The target is 6-phosphogluconolactonase from Aerococcaceae.

Target sequence: MQKTYFLGGYTKRVNKGISSVTFDPSKTKFGPVIPVSALNNPTWLTLNENKDTLFAINKADKGGLTVLKKDANGIFITQSECFATEIPGCHISYHEATRTVYVSNYHQGSIDIYRYSETGELSFIEQVTHSGSSVHKNQQSPHVHMTHFSKDQSQLYVCDLGTDEVYVYDIQNDGLLAEFSVTKFPAGTGPRHITLHPTLDVAYVIGELGNTTSVVRINEDKTLTVINTLPNVDASEVETSAGAAIRITQDGQFLYCSTRFSNLITVFKVDSVGMLSEIQRISTYGEIPRDFILDETEKFLLIPHQDTDLITVLNRDTKSGLLKKAKVTALAPECVNIILA

Starting minibinder sequence: MSPIRMLERFVRRLRRLRRQTGNNHDEEVRFARDQLERLRERYQALLDEDDDEDLEEMLEFVDELLQMLDDADNDNVFNELVRDVYIFILQHDD

Co-folded model of the target and the binder:
Amino acid sequence: MQKTYFLGGYTKRVNKGISSVTFDPSKTKFGPVIPVSALNNPTWLTLNENKDTLFAINKADKGGLTVLKKDANGIFITQSECFATEIPGCHISYHEATRTVYVSNYHQGSIDIYRYSETGELSFIEQVTHSGSSVHKNQQSPHVHMTHFSKDQSQLYVCDLGTDEVYVYDIQNDGLLAEFSVTKFPAGTGPRHITLHPTLDVAYVIGELGNTTSVVRINEDKTLTVINTLPNVDASEVETSAGAAIRITQDGQFLYCSTRFSNLITVFKVDSVGMLSEIQRISTYGEIPRDFILDETEKFLLIPHQDTDLITVLNRDTKSGLLKKAKVTALAPECVNIILA
Amino acid sequence: MSPIRMLERFVRRLRRLRRQTGNNHDEEVRFARDQLERLRERYQALLDEDDDEDLEEMLEFVDELLQMLDDADNDNVFNELVRDVYIFILQHDD
């Protein structure tokens, strides 16, 4: 049964905004890439729980958000926009219960907080700015890169690439944030993205600068502790590579990390207590795999590439977790984000 | 080294050069042309020893890449060339 994916990306060459593509896992086949909406560099997309509301990074004279709503015919139409920050963000999380949108802002080192009202209006509420630095030349200031909810959605984990920290915030009744704890990662890590083990109190963080994967314990007191760090690339490649996306399987048994410039997927097996061992490194067969997704069957990785404009596919063995190339591709220019519609 | 792995090496060498030169178009074209011409000579030598339909296809592909470089009028040619190499590699067993 085919599924639809939304594609976010830069609009610097030929891409015009948000696109969609279908993928049929039974036939291992893409449908055509179809324009959805014209926006300016919508590099990150996020759907609400019902998948009828799409939040996208956008820019006018300033950076901000566009929200699109699915109409009666299944078409996503611009509903509201809000442009409130000098530079656009790079990641979006939506908290359904409080109707709060958290935008990670790399360049400004902040979490930009918006409200999505019951009448469909976006408004800017607050900018929560981090302070600090670390040892890498790209860590002269904070760089907030991703937000991720705790499993019960009471807390927000925030990766700060610039300070080598992951913050934990309590989400207040109004959706505003109260700092709960801060965990320091090894110097030069550059935390970019975090994913949670589905059943264990463990999280995994990919380091953009260190090109590592960190195993993080979620303690009973809800603080975070880094308990191990593993390399994603050869030591000789660290200075010229950039860790990107991280994904765990629904059963929690395998973890996948993409690395830009080396253009690899690194595969880890997850043991019964959440510790990692590397089982594979494999080419993505493209340049700059900033994001990827497992399809709904988890038999495929779908990997867009920023510079070669291809979505490539790797077959996934569900028992071993190992990957091998597939012959199919789709042409999706400048794509850096892929989500299941 | 297998013929497909020679193409993979070409991509890695081009990537390394482009990181070193900071996107110098003329230097990158000269490098890519030189490497593809050497690859063409290597494939031709293998064909001269034994007929191989796959190698004939690969030789034709290299000629297409050289033509892309000759026809190019902007820097996006390198991304397009590397893309075509990846598509070719995906279609062929190693």

All structures and effects on binding are computed predictions, presumably reasonable but not measured.

## Round 1: N76W/I87L/L90V

In the starting template, binder loop residue Asn76 grazes target Arg13, while on helix 4 Ile87 contacts target Leu310 and Leu90 contacts target Tyr285 and Lys325. Here N76W/I87L/L90V lowers predicted binding. Trp76 rests against Arg13, Leu87 adds target Thr329 and Val90 adds target Lys327, but binder Arg83 loses target Asp309 and Leu331. No single replacement can be blamed.

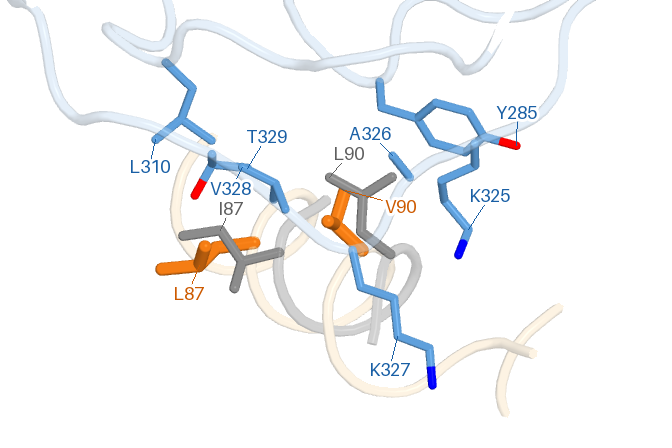
I87L and L90V near target Tyr285, Leu310 and Lys325, with old side chains gray, new ones orange and target residues blue. Dashes in these pictures mark polar contacts in a single prediction; only those that persist from model to model count as bonds in the text.

## Round 2: I87D

Binder Ile87 lies against target Leu310. The main prediction for I87D is that it greatly weakens the interaction with the target. No reliable pose emerges, plausibly because a charged carboxylate is a poor partner for leucine's hydrocarbon surface.

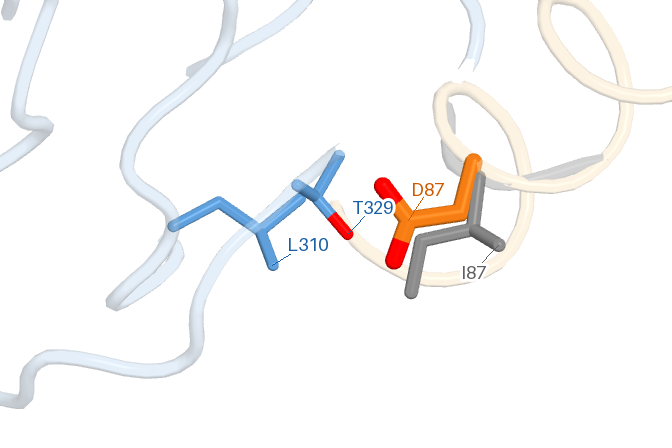
I87D, overlaid on the template's pose, beside target Leu310 and Thr329.

## Round 3: R15I

On binder helix 1, Arg15 forms a salt bridge with target Glu287 and a hydrogen bond to the backbone of target Phe261. Predicted binding, given R15I, drops sharply. Isoleucine touches Glu287 but can form neither bond, and binder Arg19, Val82 and Arg83 also lose contacts. The cost may reflect both the missing bonds and this wider disturbance.

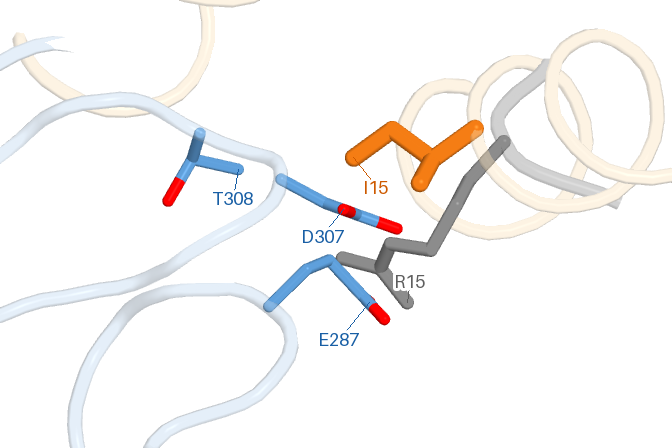
R15I near target Glu287, Asp307 and Thr308, with the template overlaid on the new pose.

## Round 4: L90Y

Binder Leu90 sits against target Tyr285 and Lys325. Here L90Y lowers modelled binding severely. The binder cannot be placed with confidence, suggesting that this site lacks room for an aromatic ring.

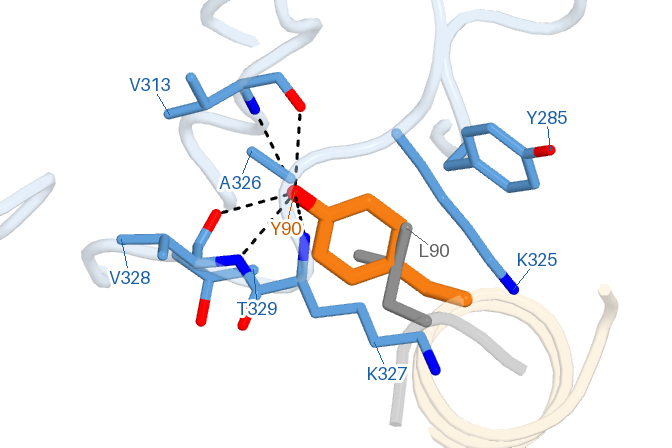
L90Y among target Tyr285, Val313, Lys325 and Thr329.

## Round 5: N76W/L90V/Q91Y

Binder Asn76 brushes target Arg13, Leu90 meets target Tyr285 and Lys325, and Gln91, late in helix 4, hydrogen-bonds to the backbone of target Lys327. The expected effect of N76W/L90V/Q91Y is that it strengthens the interaction, and this variant becomes the template.

Trp76 leans on Arg13, while Val90 adds target Lys327 and Thr329 and a backbone hydrogen bond to Lys325. Tyr91 lies along target Lys327 and Val328 and hydrogen-bonds to Thr329. In the binder's tail, Asp93 gains a backbone hydrogen bond to Lys325 and Asp94 a salt bridge with Lys327. Because the other two replacements also appeared in the unfavorable first round, Tyr91 is a likely contributor, although that round included I87L as well.

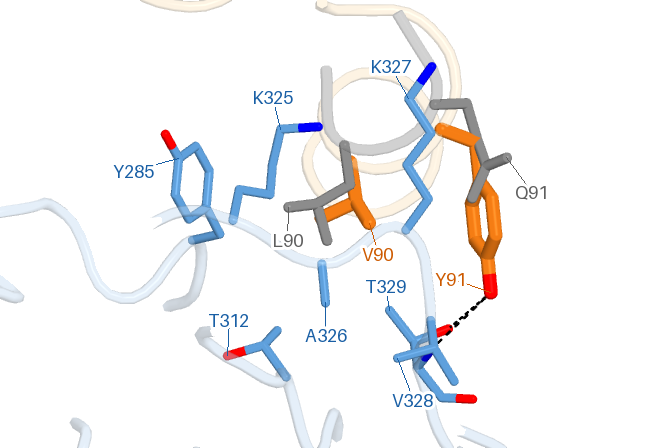
L90V and Q91Y beside target Tyr285, Lys325, Lys327, Val328 and Thr329.

## Round 6: Y91K

Binder Tyr91 covers target Lys327 and Val328 and hydrogen-bonds to target Thr329. Computed binding, given Y91K, drops. Lysine keeps only a glancing contact with Lys327. This isolated change supports a role for tyrosine's ring and hydroxyl, though repulsion between the lysines may also matter.

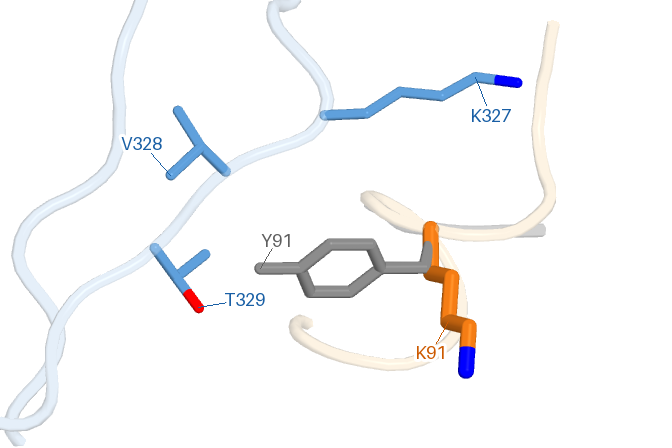
Y91K next to target Lys327, Val328 and Thr329.

## Round 7: R15Y/I87F/Y91R

In the template, Arg15 bonds to target Phe261 and Glu287, Ile87 touches target Leu310, and Tyr91 spans target Lys327 to Thr329. Here R15Y/I87F/Y91R lowers predicted binding. Tyr15 contacts Glu287 and hydrogen-bonds to target Asp307, whereas Phe87 and Arg91 only skim the target. Looser packing along helix 4 is a possible cause, but the effects are not separable.

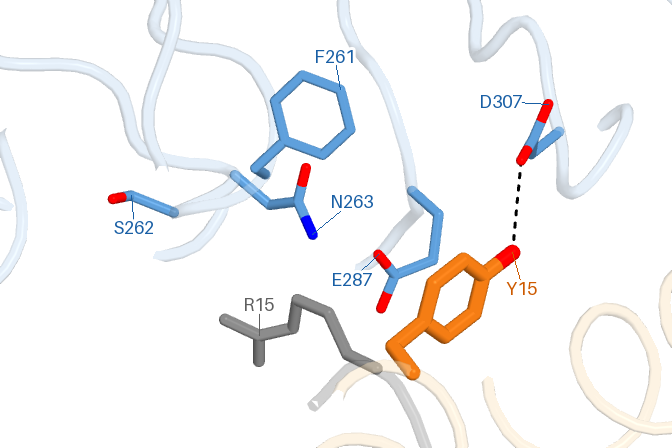
R15Y near target Phe261, Glu287 and Asp307.

## Round 8: N24D/D52T/D63E

Binder Asn24 and Asp52, in loops, and Asp63, on helix 3, have no lasting contact with the target. The prediction for N24D/D52T/D63E is that it leaves the interaction essentially alone, and the template is retained. The new residues also stay off the interface, which probably explains the tolerance.

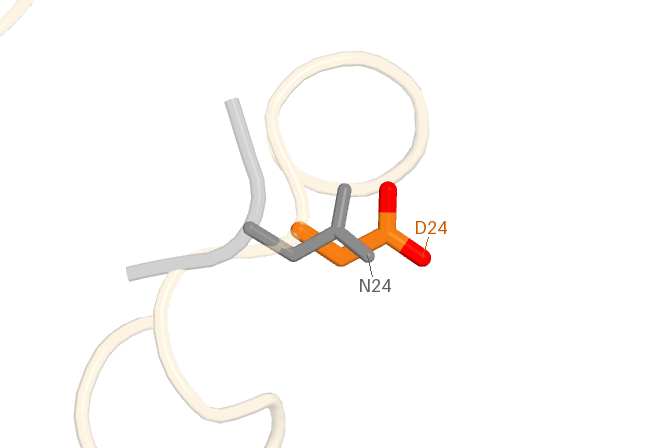
N24D, with no target residue close enough to draw.

## Round 9: R19L

Arg19, on binder helix 1, touches target Thr240 and Phe261 and hydrogen-bonds to the Thr240 backbone. Modelled binding, given R19L, stays about level, and the replacement is not carried forward. Leucine keeps only the Phe261 contact, so the hydrogen bond appears dispensable or is offset by nonpolar packing.

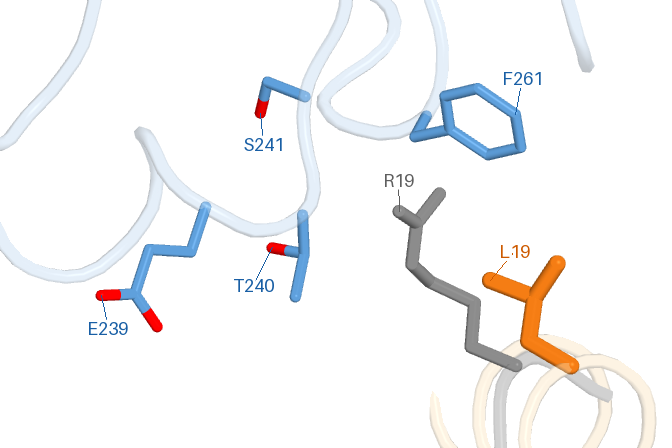
R19L beside target Thr240 and Phe261.

## Round 10: R15K/R19M/R83H

Binder Arg15 engages target Phe261 and Glu287, Arg19 meets target Thr240 and Phe261, and Arg83 on helix 4 lies across target Thr308, Leu310 and Leu331. Here R15K/R19M/R83H lowers computed binding substantially. Lys15 scarcely reaches its partners and Met19 makes no stable contact. His83 hydrogen-bonds to the Thr308 backbone and keeps Leu310 but loses Leu331. All three are shorter than arginine, so lost reach may be a shared cause.

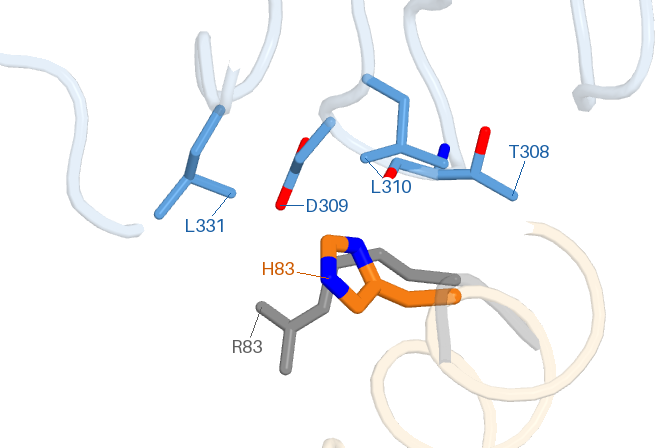
R83H near target Thr308, Leu310 and Leu331.

## Round 11: V11T/R15M/Y86F

Target Glu287 is grazed by Val11 on binder helix 1, salt-bridged by Arg15 and hydrogen-bonded by Tyr86 on helix 4, which also covers target Tyr285, Gly286 and Thr308. The expectation for V11T/R15M/Y86F is that it leaves the interaction about unchanged, so the template stands.

Thr11 loses touch with the target, Met15 rests against Glu287, and Phe86 keeps Tyr285, Gly286 and Thr308. The polar bonds to Glu287 thus seem inessential in this combination. Flexible methionine may fit position 15 better than branched isoleucine, although the template and accompanying replacements differ from round 3.

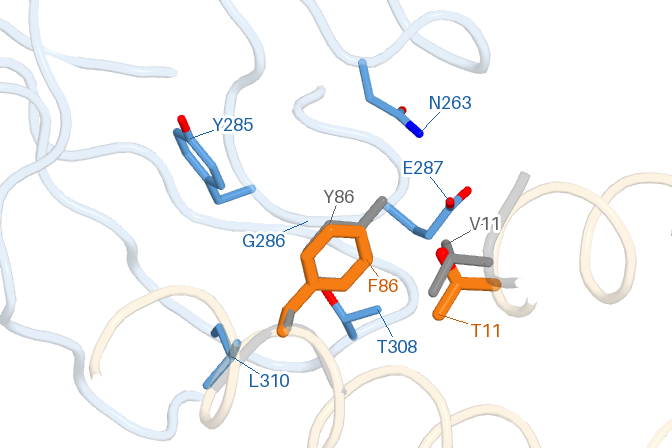
Y86F and V11T near target Tyr285, Gly286, Glu287 and Thr308.

## Round 12: R18V/R83Q/Y86N

Arg18 on binder helix 1 has no regular target partner. Binder Arg83 contacts target Thr308, Leu310 and Leu331, and Tyr86 covers target Tyr285 to Glu287 and Thr308. Predicted binding, given R18V/R83Q/Y86N, drops steeply. No dependable pose remains to inspect, but reduced packing at positions 83 and 86 is a reasonable explanation.

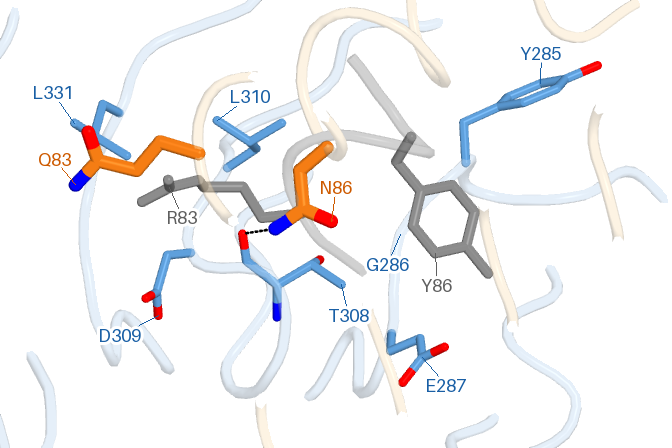
Y86N and R83Q beside target Tyr285, Glu287, Thr308 and Leu310.

## Round 13: Y86S

Binder Tyr86, which lies over the target loop from Tyr285 to Glu287, now changes alone. Here Y86S greatly lowers expected binding. The binder's placement becomes uncertain. Since phenylalanine is tolerated in round 11, the aromatic ring probably matters more than the hydroxyl.

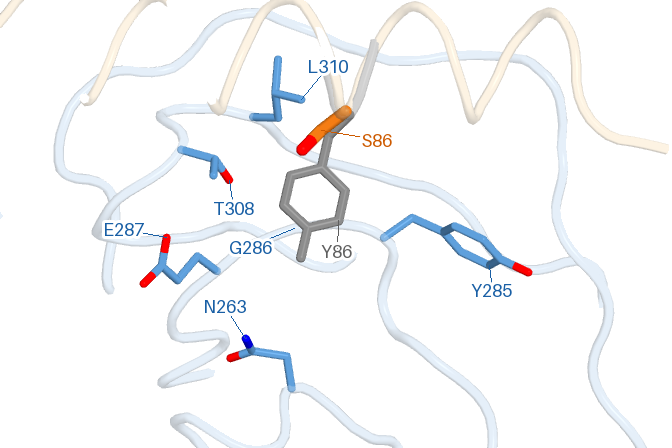
Y86S near target Tyr285, Gly286, Glu287 and Thr308.

## Round 14: R19H/R83K/Y91H

Binder Arg19 meets target Thr240 and Phe261, Arg83 meets target Thr308, Leu310 and Leu331, and Tyr91 meets target Lys327 to Thr329. The computed effect of R19H/R83K/Y91H is that it weakens the interaction. His19 keeps only Thr240, Lys83 loses Leu331, and His91 keeps only Lys327. Binder Val90 also loses Thr329 as nearby hydrogen bonds rearrange. The loss of Tyr91 may contribute, consistent with round 6.

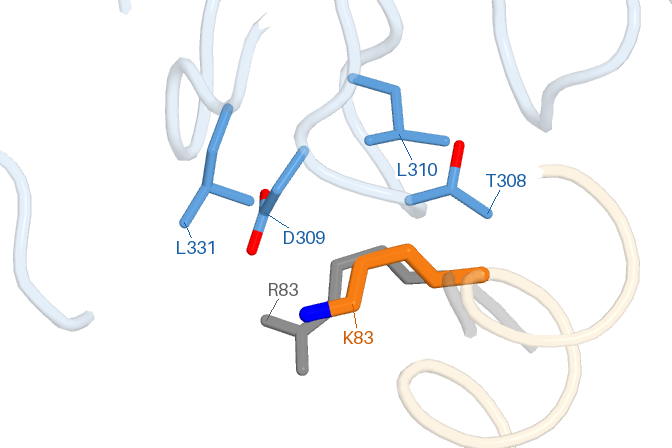
R83K beside target Thr308, Leu310 and Leu331.

## Round 15: V82L/V90R/D94S

Val82 on binder helix 4 touches target Glu287 and Thr308, Val90 nestles among target Tyr285, Lys325, Lys327 and Thr329, and Asp94 pairs with Lys327. Modelled binding, given V82L/V90R/D94S, drops heavily. No trustworthy pose results. Adding a bulky cation near these lysines while removing an acidic partner is plausibly unfavorable, and crowding by Leu82 cannot be excluded.

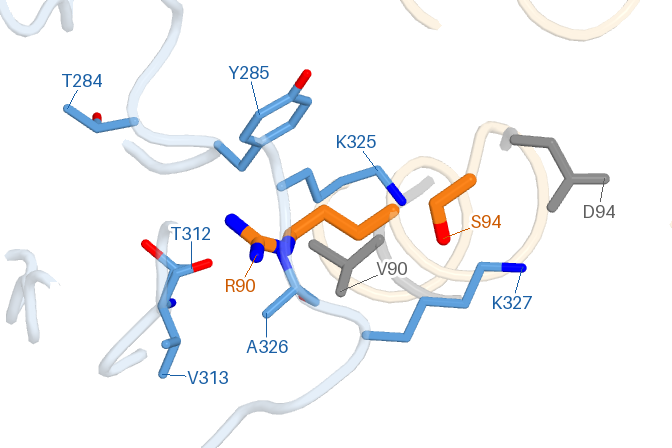
V90R and D94S, overlaid on the template's pose, near target Tyr285, Lys325 and Lys327.

## Round 16: F78T

Phe78 on binder helix 4 makes no persistent contact with the target. Here F78T raises predicted binding, and the variant becomes the template. Thr78 makes no such contact either, so the contacts do not explain the gain.

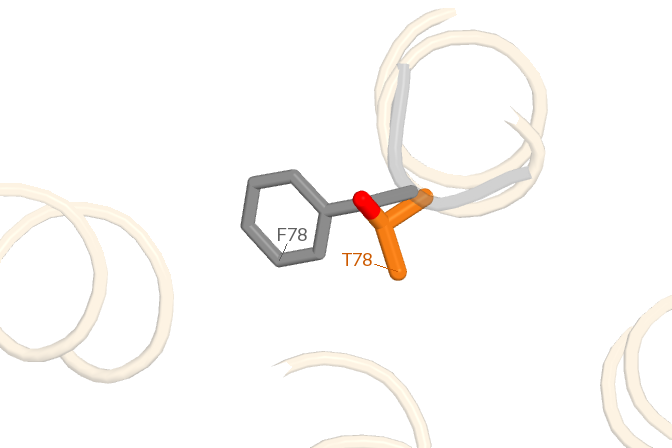
F78T, with no target residue near enough to show.

## Final design and interface preferences

The best design carries N76W/F78T/L90V/Q91Y. Its interface is modelled with confidence, and it is predicted to bind far better than the starting design.

Final sequence: MSPIRMLERFVRRLRRLRRQTGNNHDEEVRFARDQLERLRERYQALLDEDDDEDLEEMLEFVDELLQMLDDADNDWVTNELVRDVYIFIVYHDD

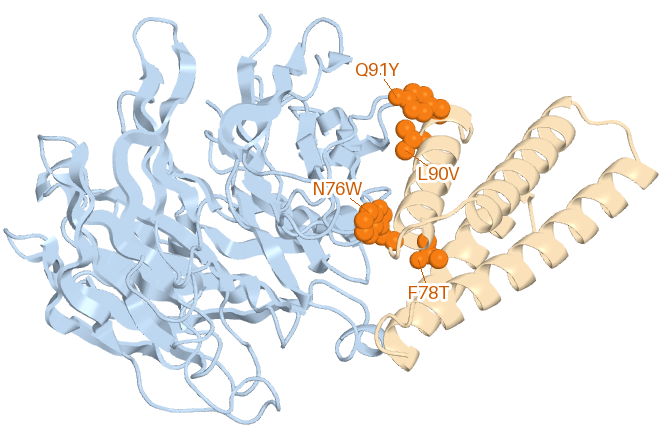
The final complex, with the target pale blue, the binder pale orange and side chains that differ from the start as orange spheres.

The predictions favor an interface carried mainly by binder helix 4. They prefer an aromatic ring at position 86 over target Tyr285 and Gly286, isoleucine at 87 against target Leu310, a compact aliphatic residue at 90, and tyrosine at 91 along target Lys327 to Thr329. Arginine at 83, tryptophan at 76 near target Arg13 and Val14, and aspartate at 94 supply further contacts, though none is tested alone. Threonine is favored over phenylalanine at 78 for unclear reasons.

On binder helix 1, arginine suits position 15 opposite target Glu287, with methionine tolerated in one combination, and position 19 accepts leucine. The predictions disfavor isoleucine at 15, small polar residues at 86, aspartate at 87, tyrosine and probably arginine at 90, and basic residues at 91.